Scientist: The target is ribosomal protein S8 from Agaricomycetes, and our nanobody covers a surface where helices meet short strands and loops. Both chains are numbered sequentially, with no antibody scheme.

Target: MPLPHDLCSQLQNAFRARNARVAVHHSTQNLGILGILLRSGFISSVTRGTFAAPDPAAFHRVSDSQKRIWADLKYRDDLPVLNDMELISKPSHRVFMDLSEIRLICSGRRAQTVKPLGMGEVAVVRTKEKEHEWLEAREALALKLSGEVICRAR

Starting nanobody: QVQLVESGGGLVQAGGSLRLSCAASGRTESVFNMGWFRQAQGKEREFVATIFLAFPRTYYTNSVKGRFTISRDDATNTVYLQMNSLKPEDTAIYYCAADLTLPADPKLSPKQVDYWGQGTQVTVSS

Predicted complex (target, then binder):
Amino acid sequence: MPLPHDLCSQLQNAFRARNARVAVHHSTQNLGILGILLRSGFISSVTRGTFAAPDPAAFHRVSDSQKRIWADLKYRDDLPVLNDMELISKPSHRVFMDLSEIRLICSGRRAQTVKPLGMGEVAVVRTKEKEHEWLEAREALALKLSGEVICRAR
Amino acid sequence: QVQLVESGGGLVQAGGSLRLSCAASGRTESVFNMGWFRQAQGKEREFVATIFLAFPRTYYTNSVKGRFTISRDDATNTVYLQMNSLKPEDTAIYYCAADLTLPADPKLSPKQVDYWGQGTQVTVSS
């Protein structure tokens, strides 16, 4: 499974370079994280395509290694809407939180080694619930689901 | 290309129920969401409900919340709209819709839809 640090680096680099869009590896993890960023207002659209371009028709004709997800990046007053994105759970130290711990970081308190979420900051939680595998931290609280805390974005 | 085929429309008395189906075929792997719009006589086509296929989240227009439920069958690429407690103002042609771009706003406008079905008439008598 591709590591989520690649996505974090690709997005940060693309925003800092003021790119209009970025292509990332097509995976269910990247779709889940990008879906959260989209509904949280950090990016403006997500489209399937190839390494060359967003192109849903061509997506079906290429090998899996050539498949990409394209995200259109969002800027407000010529400034990136996404300023920082970093892993929380790493291969060397996985971070799993129960509901009380997720509530802590959402309410301005530290849980484990994780600093509280700031204003406008989101965290991605991966749950074992198939219908809710990828949730933002407050969404996870609302659904009473917990799991691995993958990354944070602000 | 994606083809959408609706079924399940008909005539029903107020307070009754109908279940609409939309079967998707063709190059469906690139579809991000499927949903329903409706168009009453003399009105613009309006959003009813959508379900995201990559992560099953549902959204509804306010006038149908609590009465309509959108769901999907993963095995058959079929989306359902269960319509309960039907009212005369629900009378419309119901269109299945599919999008290839993951929408920023879950309540879509008709102009953002990539594929439409041919529509199925729902008539609710008083």

Colleague: Every structure and effect on binding here is a computer prediction, not a measurement. We compare each mutant with the reference, the best design so far.

Scientist: Take A54V, in the binder's CDR2. The alanine has no steady contact.

Colleague: Predicted binding is essentially unchanged. Valine reaches target L31, but that small hydrophobic contact apparently adds little here, so alanine stays.

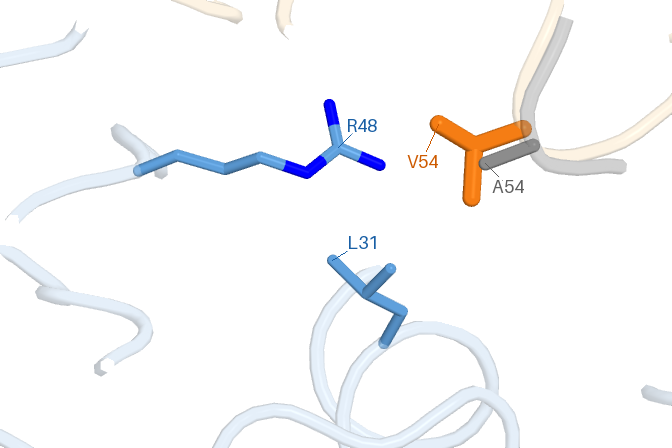
A54V near target L31 and R48, with the old side chain gray, the new one orange and target residues blue. In every panel, a dashed line is a polar contact in that particular model; only those that persist from model to model count as bonds in the text.

Scientist: What about R57S? This CDR2 arginine forms a salt bridge with target E139, yet rests against the like-charged target R39.

Colleague: Predicted binding is reduced, and the mutant has no reliable placement. Losing the salt bridge probably outweighs any relief from repulsion.

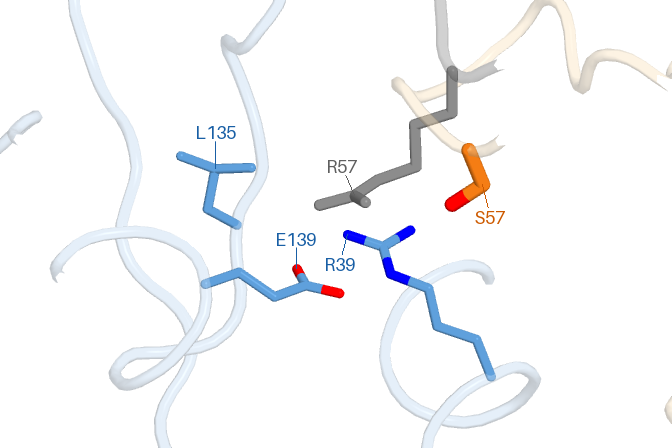
R57S with target R39, L135 and E139.

Scientist: In CDR1, S30R+V31I? The serine touches target P56 and H60, hydrogen bonding to the histidine, while the valine grazes target R48.

Colleague: Predicted affinity is lower, and the binding position becomes uncertain. Arginine may be too bulky for the serine's place, though either swap could be responsible.

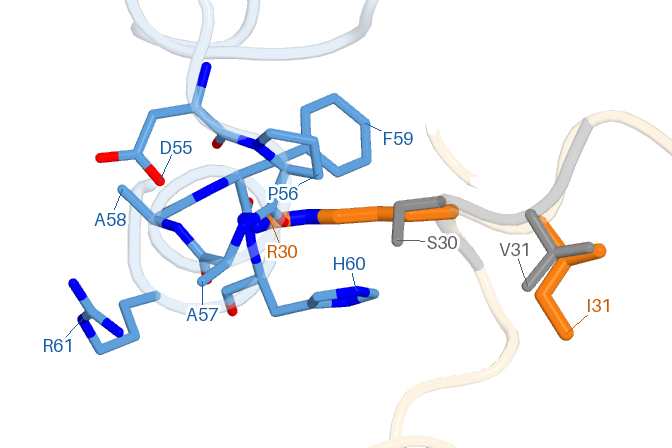
S30R+V31I laid onto the reference pose, with target P56, F59, H60 and R61.

Scientist: And P103Y, in CDR3? The proline only brushes target L38.

Colleague: Predicted binding is improved, making this the reference. Tyrosine lies against target S45, and its broad ring plausibly covers strand surface that proline cannot reach.

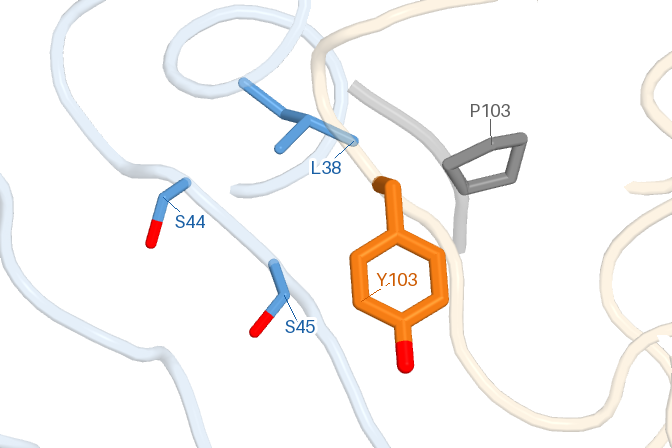
P103Y with target L38, S44 and S45.

Scientist: How does S30L+F32L fare? Binder S30 hydrogen bonds to target H60, and F32, also in CDR1, spans target L31, V46, T47 and R48.

Colleague: It has lower predicted affinity. Binder L30 meets target F59 but cannot make the serine's hydrogen bond, L32 makes only glancing contacts, and E29 loses touch with target F59. The missing hydrogen bond may matter, but the swaps aren't separated.

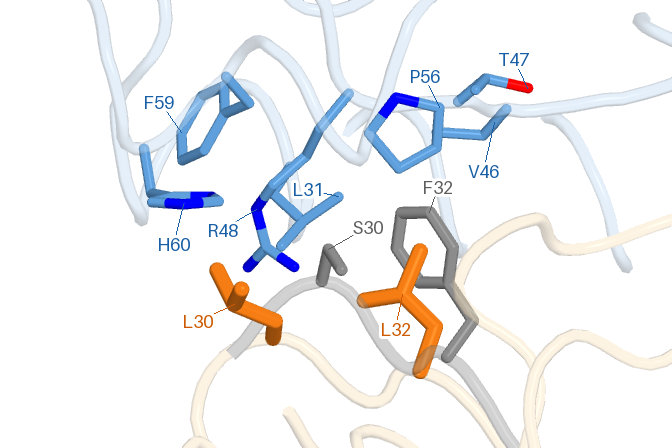
S30L+F32L with target L31, V46, R48, F59 and H60.

Scientist: Consider R57A+L102E. The arginine pairs with target E139. The CDR3 leucine touches target L38 and shares a backbone hydrogen bond with target V46.

Colleague: The pair reduces predicted binding. Alanine makes no lasting contact, while glutamate keeps the leucine's partners. The lost salt bridge could explain it, as could placing a charge against hydrophobic target L38.

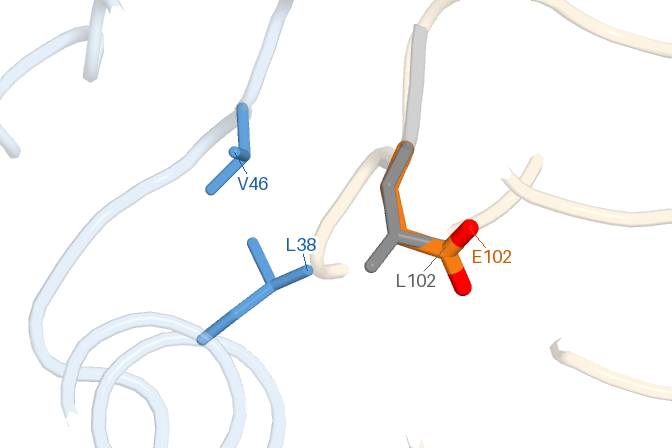
L102E with target L38 and V46.

Scientist: What does F55L do? That CDR2 ring sits over target G35.

Colleague: It leaves predicted binding about unchanged. Leucine covers the same glycine, suggesting that either hydrophobic side chain serves here. The reference keeps phenylalanine.

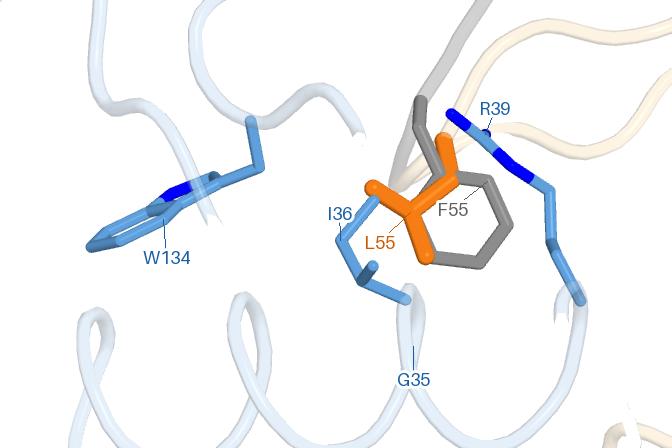
F55L with target G35, I36, R39 and W134.

Scientist: A104P, in CDR3? The alanine touches target L38 and S44, with a backbone hydrogen bond to that serine.

Colleague: Predicted affinity is higher, and the swap is carried forward. Proline keeps the contact with target L38, and binder F55 now reaches target L31. Having no amide hydrogen, proline gives up the hydrogen bond, so perhaps a stiffer loop more than compensates.

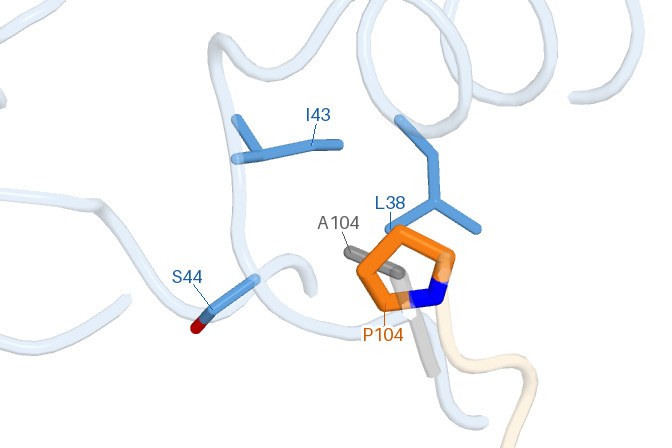
A104P with target L38, I43 and S44.

Scientist: Suppose R57Y, where the arginine still lies against target R39 and pairs with target E139.

Colleague: Predicted binding is greatly reduced, with no dependable docking arrangement. Tyrosine is large but uncharged, so size seems no substitute for the salt bridge.

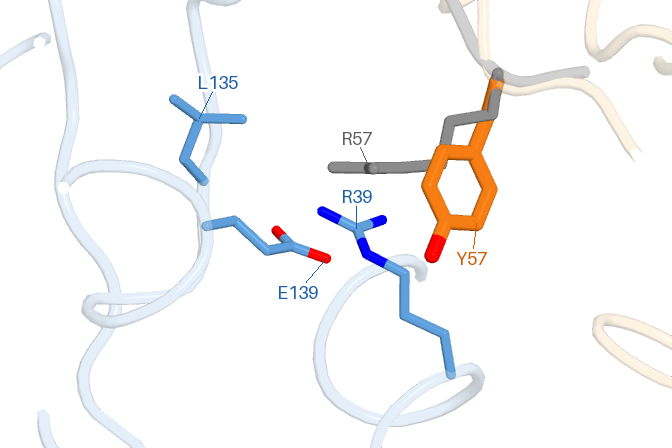
R57Y laid onto the reference pose, with target R39, L135 and E139.

Scientist: And F55L on this reference, where the ring touches both target L31 and G35?

Colleague: Predicted binding is again roughly unchanged, and the swap isn't kept. Leucine holds the contact with target L31, which appears to be enough.

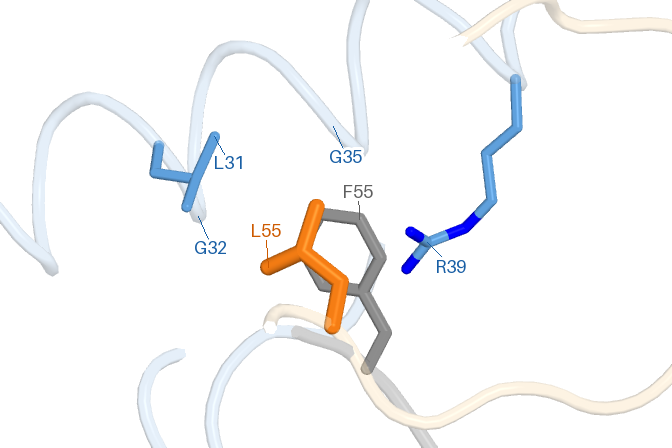
F55L with target L31, G32, G35 and R39.

Scientist: What of F32S+L100I? The phenylalanine covers target L31 and the strand from V46 to R48, and the CDR3 leucine rests on target P56.

Colleague: Predicted affinity is far lower, and the nanobody can't be placed with confidence. Serine likely leaves a hydrophobic patch uncovered, and isoleucine branches closer to the backbone, so both may contribute.

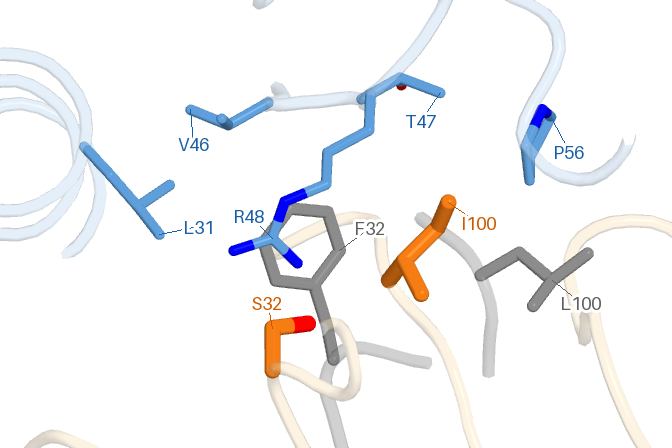
F32S+L100I with target L31, V46, T47, R48 and P56.

Scientist: How about R57D+L100Y? The arginine sits between target R39 and E139, and the leucine meets target P56.

Colleague: Here predicted binding is reduced. Aspartate forms a salt bridge with target R39 instead of E139, tyrosine still touches target P56, and binder F55 leaves target L31. Either the new pairing is a poor trade or the ring fits badly, or both.

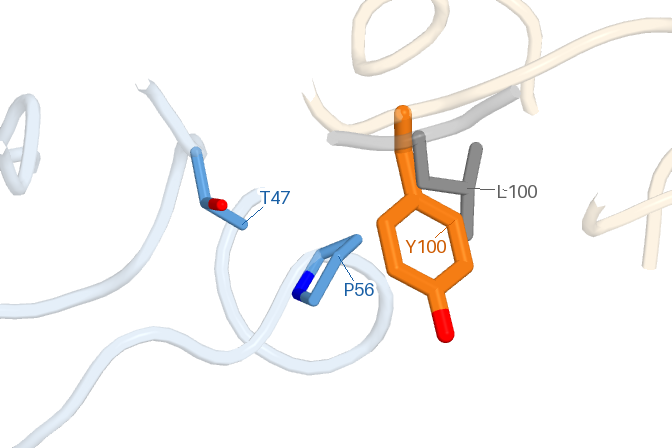
L100Y with target T47 and P56.

Scientist: Take F52D+F55L, both in CDR2. Binder F52 has no stable contact, and F55 touches target L31 and G35.

Colleague: Predicted binding is greatly improved, and this becomes the reference. Binder D52 forms a salt bridge with target R39. L55 settles against target G32, G35 and I36, its backbone hydrogen bonding to target W134. Binder R57 leaves target R39 and bonds to the target W134 backbone, while binder Y59 hydrogen bonds to target R39. Binder Y103 loses target S45.

Since F55L alone changes little on the same reference, the aspartate looks decisive, though it may need the leucine. It seems to give target R39 a partner without sacrificing the bridge to target E139.

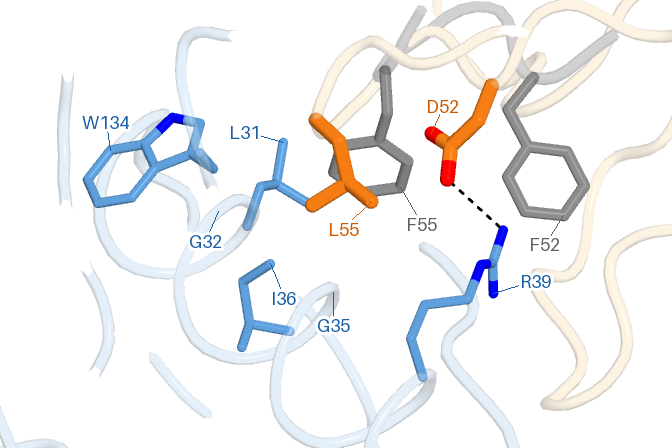
F52D+F55L with target G32, G35, I36, R39 and W134.

Scientist: Y103R? The tyrosine's backbone now hydrogen bonds to target R39.

Colleague: That mutant's predicted affinity is lower. The backbone bond survives, but binder E29 no longer rests on target H60, and T101 loses its hydrogen bond to target T47. Positive charge near target R39 may be unwelcome, though those more distant losses have no obvious cause.

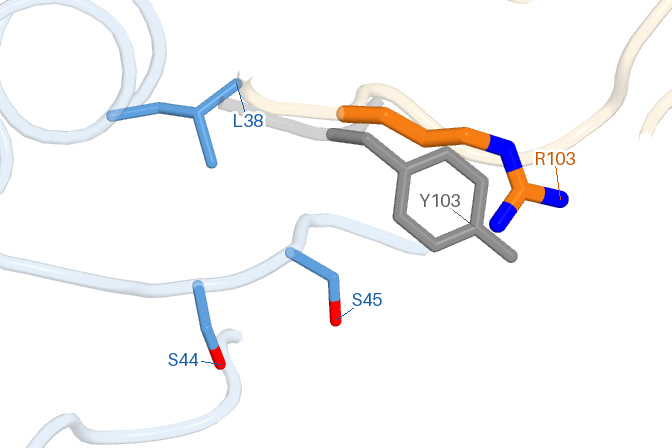
Y103R with target L38, S44 and S45.

Scientist: What happens with L55F+P104A? The leucine touches target G32, G35 and I36 and bonds to the target W134 backbone. The proline touches target L38 and S44.

Colleague: There's a large reduction in predicted binding. Alanine regains the backbone bond to target S44, but phenylalanine shifts toward target L31 and loses the bond to W134. Binder R57 returns to target R39, and R27 loses its bond to target H60. Both loops may be disturbed, so neither swap can be singled out.

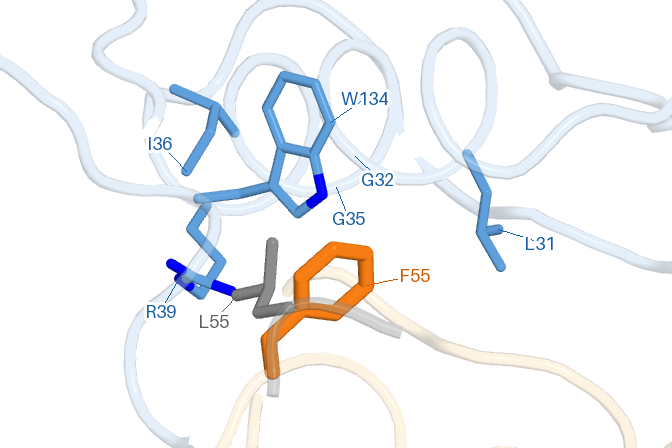
L55F with target L31, G32, G35, I36 and W134.

Scientist: And L100F alone, where the leucine lies against target P56?

Colleague: Predicted affinity is much lower. The ring still touches that proline, but binder D52 loses its salt bridge to target R39, and L55 its backbone bond to target W134. The extra bulk may tilt the nanobody enough to disrupt CDR2.

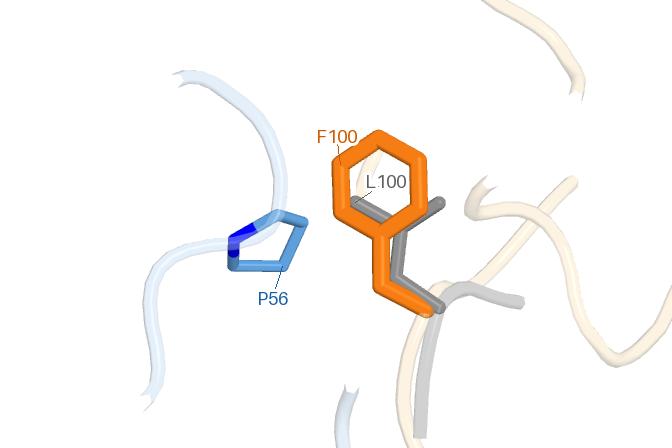
L100F with target P56.

Scientist: Consider F32L+A54V. The phenylalanine contacts target L31, V46, T47 and R48, and the alanine skims target G32 and W134.

Colleague: Predicted binding is improved, so both swaps join the reference. Binder L32 keeps target L31 and V46, and V54 also meets target L31. Binder L55 gains a backbone bond to target E133, and P104 one to target R39, although S30 loses its bond to target R48. Neither swap appears in an earlier improvement, so perhaps shrinking one side chain while enlarging the other fits better around target L31 in this setting.

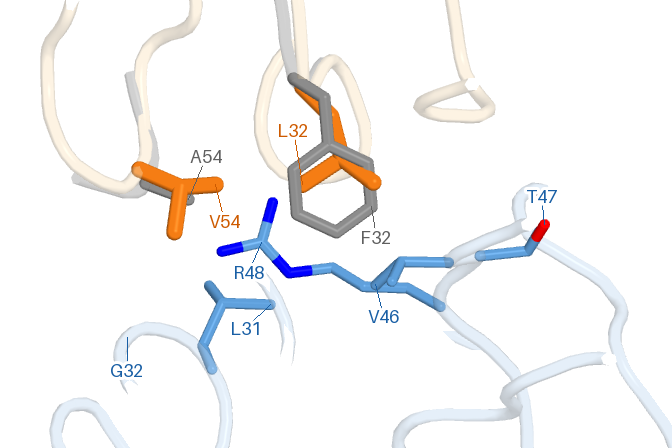
F32L+A54V with target L31, G32, V46, T47 and R48.

Scientist: What about V54F+P104L? The valine touches target L31. The proline touches target L38 and S44, and its backbone bonds to target R39.

Colleague: Predicted affinity is far lower. Phenylalanine extends to target G32 and W134, while leucine reaches target K74 and bonds to the backbone of target S44 instead of to R39. Binder L32 loses target L31, and R57 its bond to target W134. Crowding, a looser CDR3 or both could outweigh the added contacts.

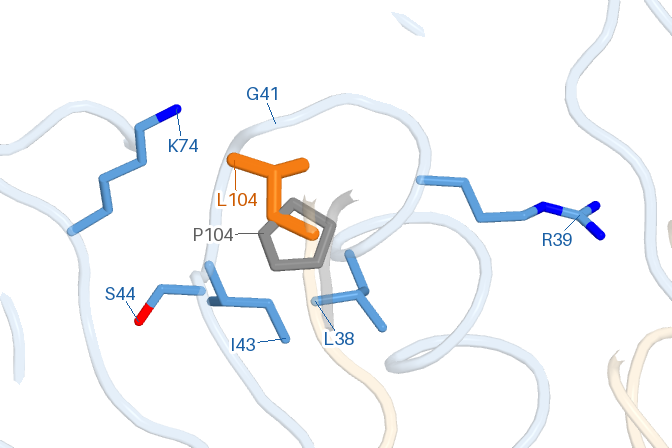
P104L with target L38, R39, S44 and K74.

Scientist: Which design is best overall?

Colleague: The one carrying F32L+F52D+A54V+F55L+P103Y+A104P. Its predicted binding is greatly improved over the start, and its interface is modelled with confidence.

Its sequence is: QVQLVESGGGLVQAGGSLRLSCAASGRTESVLNMGWFRQAQGKEREFVATIDLVLPRTYYTNSVKGRFTISRDDATNTVYLQMNSLKPEDTAIYYCAADLTLYPDPKLSPKQVDYWGQGTQVTVSS

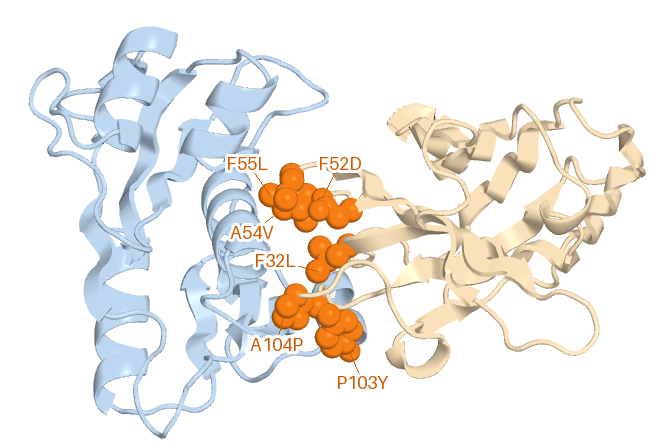
The final complex, with the target pale blue, the binder pale orange and side chains that differ from the start as orange spheres.

Scientist: So what does this target want from a binder?

Colleague: The predictions favor complementary charges in CDR2: binder D52 for target R39, supported by Y59, and binder R57 for target E139. They favor medium-sized hydrophobic side chains, with binder L32 and V54 around target L31, and L55 across the helix at target G35 and I36, its backbone paired with target E133 and W134.

In CDR3, they favor binder L100 against target P56, followed by Y103 and P104 near target L38 and R39. Binder E29 and S30 keep hydrogen bonds to target H60, as T101 does to target T47 and the L102 backbone to target V46.

They disfavor replacing binder R57, an aromatic ring at 100 and arginine at 103. With less certainty, because these come from paired swaps, they also disfavor bulk at 30 or 54, serine at 32, charge at 102 and giving up the proline at 104.